# Antibody substitutions at a helical surface of FliT

The target was FliT, a flagellar protein from Burkholderiales. An antibody Fv was modelled against a mostly helical site that also took in the target's N-terminus.

Target sequence: MSTSSPVLSQYQVIASISGRMLAAARSNHWDSVLTLADQYRNAIESLRKMNPLNGEDRLARQDLLAQILDDDAKLRDMASPELKRLGALLGQIKRQQSVLRTYSAQPAHSP

Starting Fv: VH: EVQLVQSGAEVKKPGSSVKVSCKASGGTFRYSLISWVRQAPGQGLEWMGVISLIIRNTNYAQKFQGRVTITADESTSTAYMELSSLRSEDTAVYYCARAPRQNFALDSWGQGTLVTVSS VL: NFMLTQPHSVSESPGKTVTISCTRSSGDVGIYAVQWYQQRPGSAPTTVIYENNKRASGVPDRFSGSIDSSSNSASLTISGLKTEDEADYYCQSDDFLRLIIVFGGGTKLTVL

Every structure and binding outcome here came from computation rather than experiment. Numbering runs sequentially along each chain, not by an antibody scheme. Antibody residues are marked heavy or light, and unmarked residues belong to FliT. Each design was built on and compared with the parent, the best design up to that point.

## 1. Light A33I

Light A33, in CDR-L1, only grazed R20. Isoleucine was predicted to leave binding about the same and was not kept. It packed against R20, and heavy-chain hydrogen bonds appeared, but light I31 lost its backbone bond to R20, perhaps cancelling the gains.

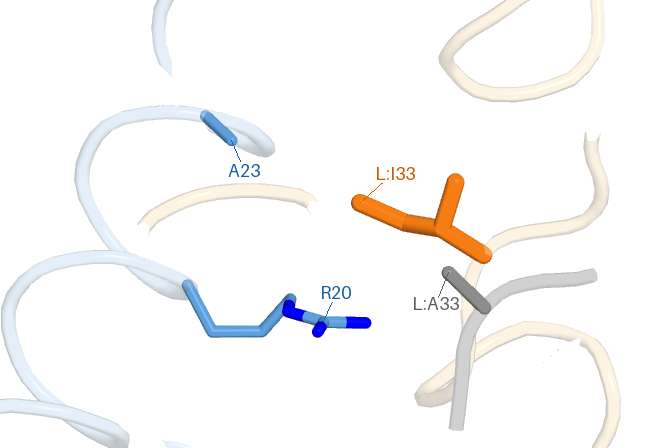
Light A33I beside R20 and A23, with the old side chain gray, the new one orange and target residues blue. Throughout, dashed lines are the polar contacts of just the one model drawn; the discussion ignores those that don't recur across predictions.

## 2. Heavy I54H and light L97F

Heavy I54 lay against D63 and L64, while light L97 brushed V13 and I17. The pair was predicted to be harmless, and the parent stayed. Histidine met A60 and L64, and phenylalanine covered V13, I17 and Q39, but the added packing brought no net advantage.

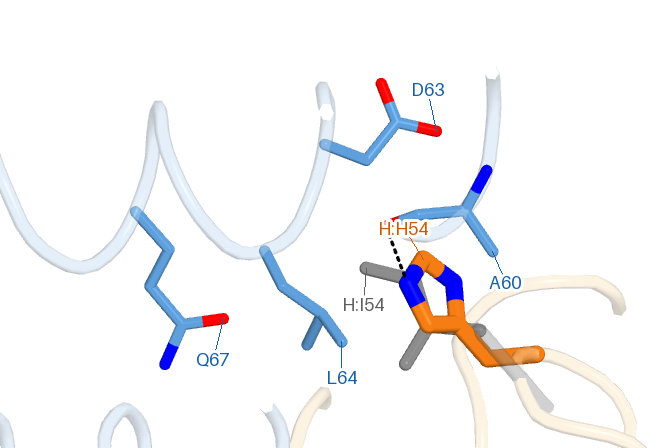
Heavy I54H with A60, D63, L64 and Q67.

## 3. Heavy I54L and light F96I

Heavy I54 contacted D63 and L64, and light F96, in CDR-L3, rested on S16, I17 and R20. This design was expected to be a far weaker binder and was dropped. No reliable pose emerged. Losing the broad aromatic surface might have mattered, though this design alone could not separate the substitutions.

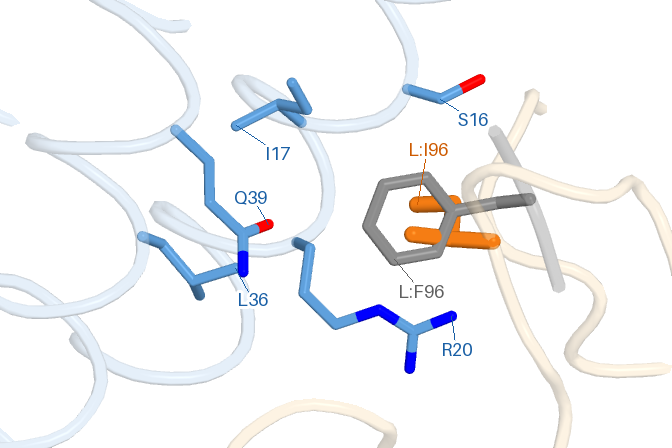
Light F96I among S16, I17, R20, L36 and Q39.

## 4. Heavy I54L

The same substitution beside D63 and L64 was made alone. Predicted binding hardly moved, and the parent stayed. Leucine retained both contacts and added A60. That tolerance implicated light F96I, alone or in combination, in the previous loss.

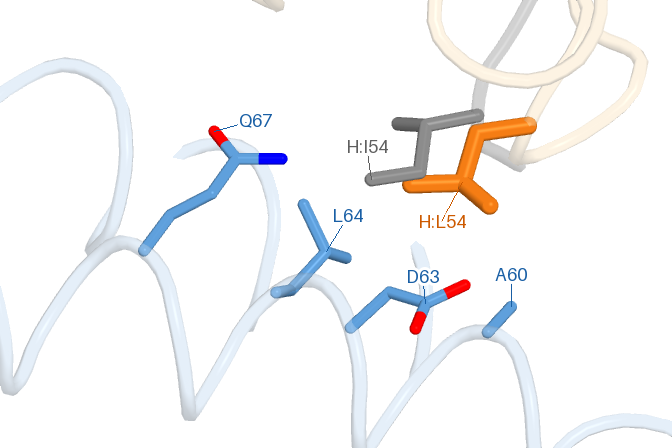
Heavy I54L near A60, D63, L64 and Q67.

## 5. Heavy I55F and heavy R101K

Heavy I55 sat against L8, Q12 and L64, and heavy R101 formed a salt bridge with D71. Together the substitutions were predicted to weaken binding greatly and were discarded. The complex could not be modelled confidently. Phenylalanine may have crowded its site, or lysine may have lacked arginine's reach.

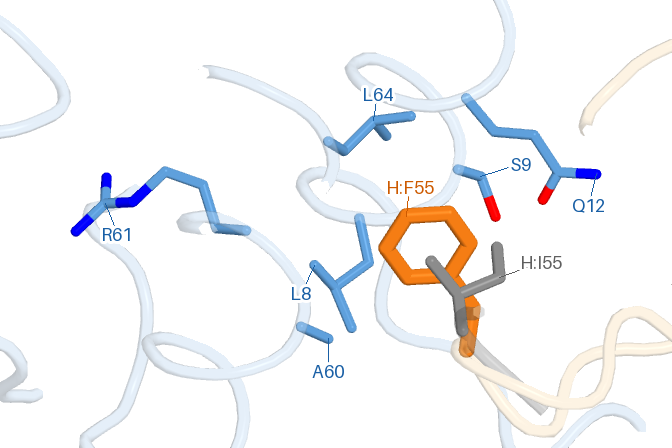
Heavy I55F with L8, S9, Q12 and L64.

## 6. Light I31E and light F96Y

Light I31 packed against T35 and L36, its backbone bonding to R20, while light F96 covered S16, I17 and R20. The design was predicted to bind far more weakly and was set aside. It gave no trustworthy pose. Both substitutions put polar groups where nonpolar side chains had packed, so either could have been responsible.

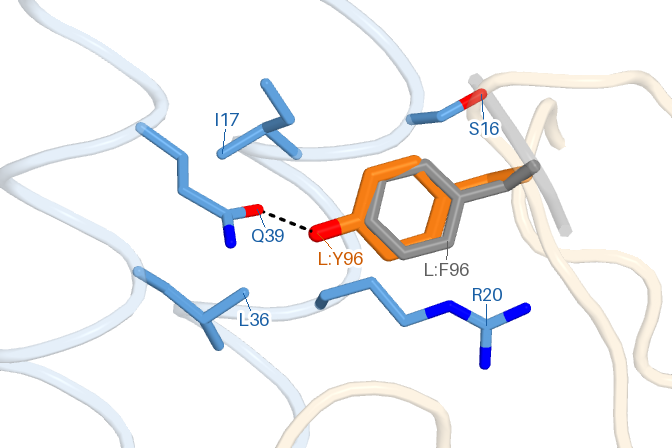
Light F96Y beside S16, I17, R20, L36 and Q39.

## 7. Light K54Q

Light K54, in CDR-L2, hydrogen-bonded to S27. Glutamine was predicted to strengthen binding, and this design became the parent. The new side chain lay against R26, light E51 gained a salt bridge to R26, and light N52 bonded to S27. Removing a positive charge near that arginine probably let the loop settle more favorably.

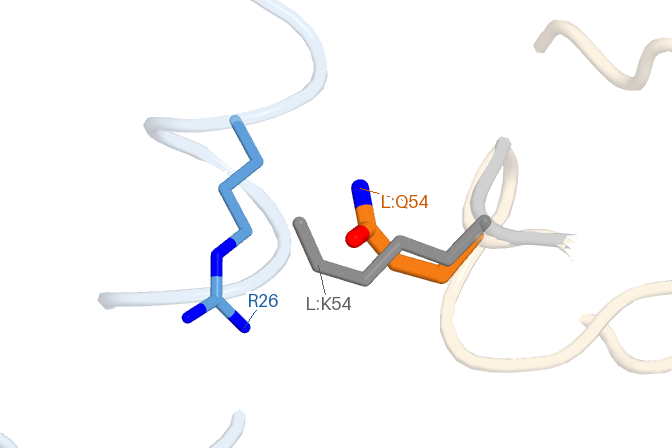
Light K54Q beside R26, with the old binder laid onto the new pose.

## 8. Heavy R30N

Heavy R30, in CDR-H1, made a salt bridge with D63. Asparagine was predicted to be harmless but was not adopted. It found no steady contact, suggesting that the bridge contributed little.

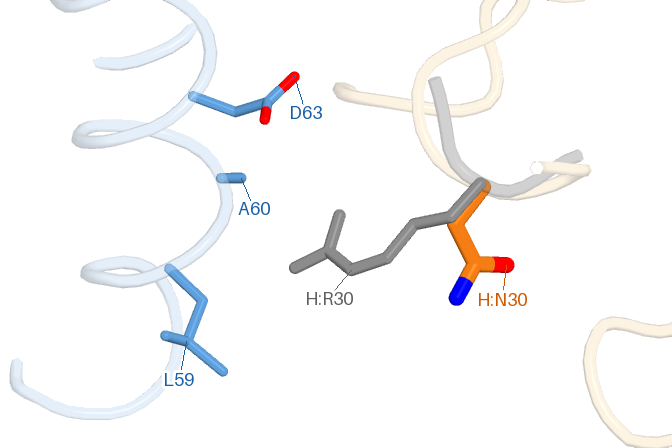
Heavy R30N near L59, A60 and D63.

## 9. Light D94R

Light D94, in CDR-L3, paired with R20 in a salt bridge. Reversing its charge was predicted to diminish binding sharply, so aspartate stayed. No dependable pose remained, most likely because an attraction to R20 had become a repulsion.

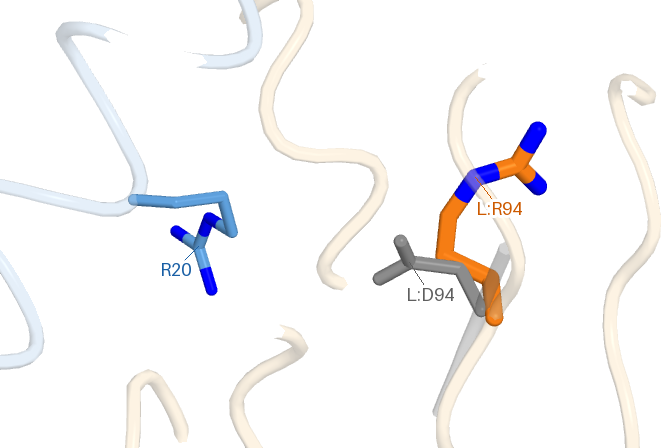
Light D94R with R20.

## 10. Heavy N103Y

Heavy N103, in CDR-H3, made only glancing contact with R20. With tyrosine, the design was expected to bind about as well as the parent, which was retained. The ring lay over G19 and packing increased elsewhere, but light N52 lost its bond to S27, possibly an even trade.

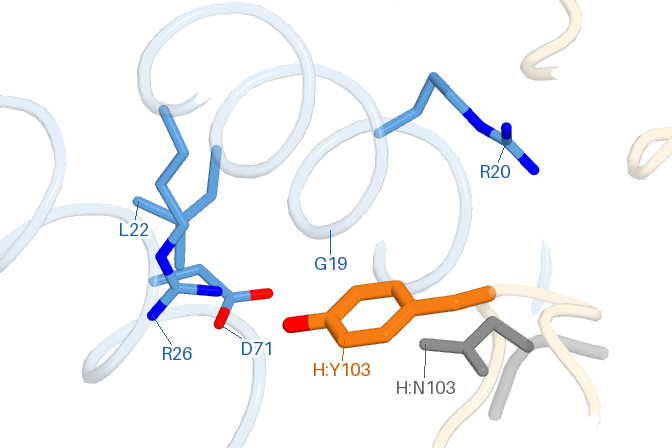
Heavy N103Y among G19, R20, L22, R26 and D71.

## 11. Heavy R101I

Heavy R101 was the CDR-H3 salt-bridge partner of D71. Isoleucine was predicted to be harmful and was rejected. It packed against L64 and made a backbone hydrogen bond to Q12, but the bridge vanished, and heavy Q102 lost contacts with S16 and L64. Nonpolar packing apparently could not replace the charge pair.

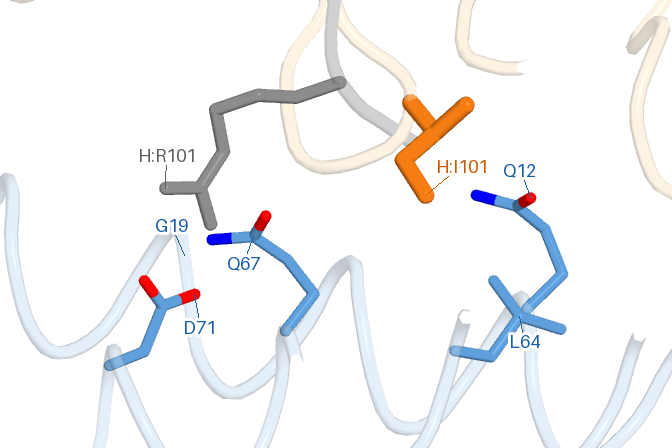
Heavy R101I with Q12, L64, Q67 and D71.

## 12. Light N53D

Light N53 hydrogen-bonded to the backbone of R26. Aspartate made little predicted difference and was not carried forward. It bonded to S27 while light N52 let go of that residue, which looked like an exchange of comparable bonds.

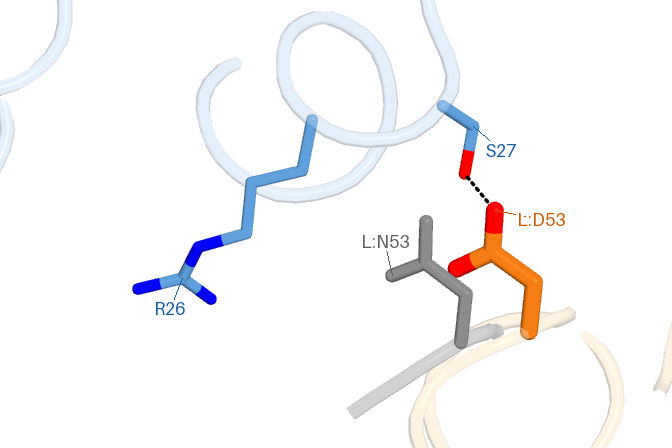
Light N53D beside R26 and S27.

## 13. Heavy I55V

In this parent, heavy I55 of CDR-H2 touched S4, L8 and Q12. The valine design was predicted to bind more tightly and became the parent. Valine kept L8 and Q12, while heavy N57 and heavy Q102 gained hydrogen bonds to Q12. Trimming the side chain may have let those neighbors approach.

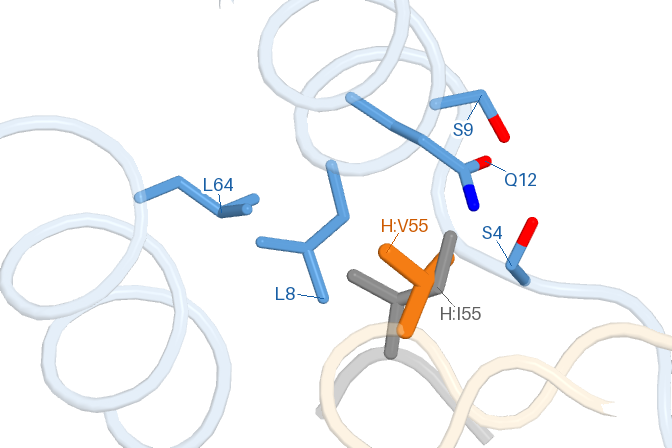
Heavy I55V among S4, L8, S9, Q12 and L64.

## 14. Heavy I54T

Heavy I54 now rested on A60 and L64. Threonine was predicted to be neutral, leaving the parent in place. It held both contacts, and with the histidine and leucine results this suggested a permissive position.

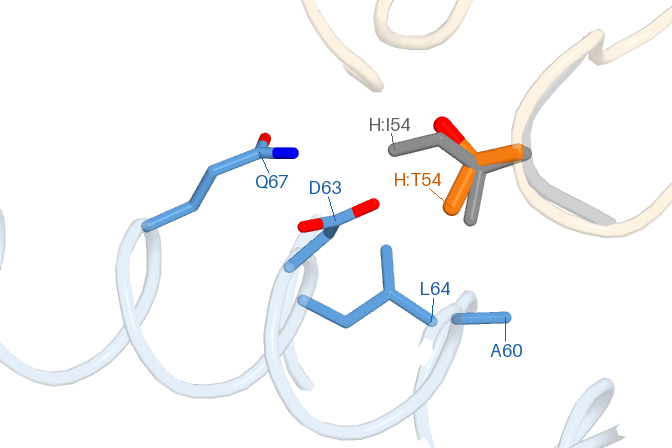
Heavy I54T with A60, D63, L64 and Q67.

## 15. Light G30D

Light G30, in CDR-L1, skimmed A24 and S32. Aspartate was predicted to weaken binding, so glycine stayed. The new side chain scarcely reached S32, light I31 lost its packing there, and heavy N57 lost its bond to Q12. The loop may have needed glycine's small size or backbone freedom.

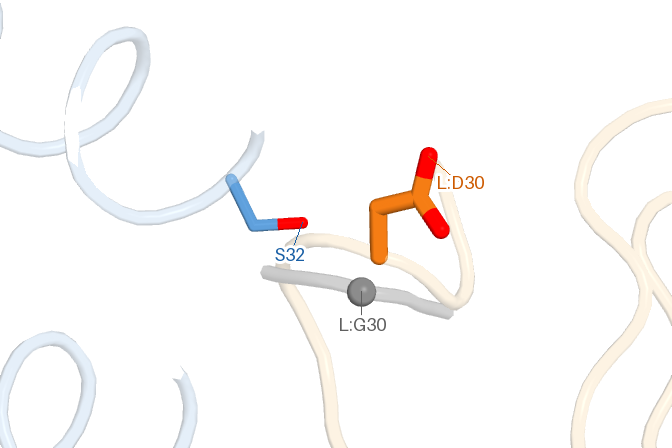
Light G30D near S32.

## 16. Heavy Y31K and heavy S52I

Heavy Y31 leaned on D63, and heavy S52 hydrogen-bonded to Q12. The pair was predicted to boost binding, and both were kept. Lysine packed against D63 and isoleucine against Q12. Heavy R30 gained contact with L59, while heavy Q102 lost its bond to Q12. Positive charge near D63 or fuller packing on Q12 could have helped, but neither substitution was tested alone.

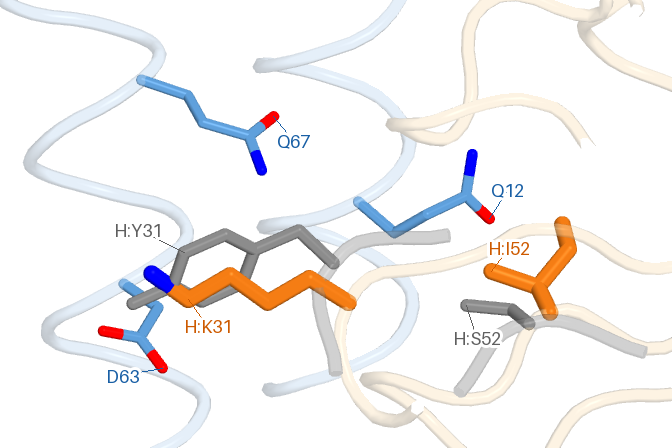
Heavy Y31K and heavy S52I with Q12, D63 and Q67.

## What the predictions favored

The best design carried light K54Q with heavy Y31K, S52I and I55V. It was expected to be a far stronger binder than the start, with moderate confidence in its modelled interface.

Final Fv: VH: EVQLVQSGAEVKKPGSSVKVSCKASGGTFRKSLISWVRQAPGQGLEWMGVIILIVRNTNYAQKFQGRVTITADESTSTAYMELSSLRSEDTAVYYCARAPRQNFALDSWGQGTLVTVSS VL: NFMLTQPHSVSESPGKTVTISCTRSSGDVGIYAVQWYQQRPGSAPTTVIYENNQRASGVPDRFSGSIDSSSNSASLTISGLKTEDEADYYCQSDDFLRLIIVFGGGTKLTVL

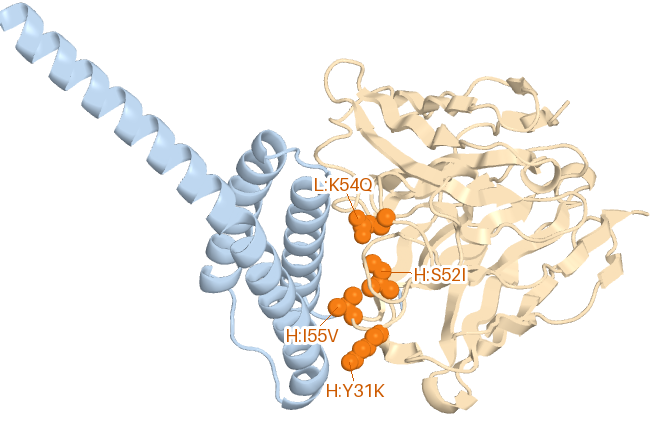
The final complex, with FliT pale blue, the antibody pale orange and side chains that differ from the start as orange spheres.

On the light chain, the predictions favored acidic partners for FliT's arginines: light D94 for R20 and light E51 for R26, with neutral glutamine preferred over lysine at light 54. Light F96 and light I31 supplied aromatic and aliphatic packing, although neither was varied alone.

On the heavy chain, they favored arginine at heavy 101 facing D71 and a compact valine at heavy 55 against L8 and Q12. Heavy K31 and heavy I52 were favored as a pair. Heavy 30, 54 and 103 and light 33, 53 and 97 tolerated the substitutions tried, and extra contacts there brought no predicted gain.

The changes to avoid were a positive charge at light 94, aspartate in place of light G30 and isoleucine in place of heavy R101. Less certainly, the paired substitutions argued against bulk at heavy 55, lysine at heavy 101, charge at light 31 and replacing light F96.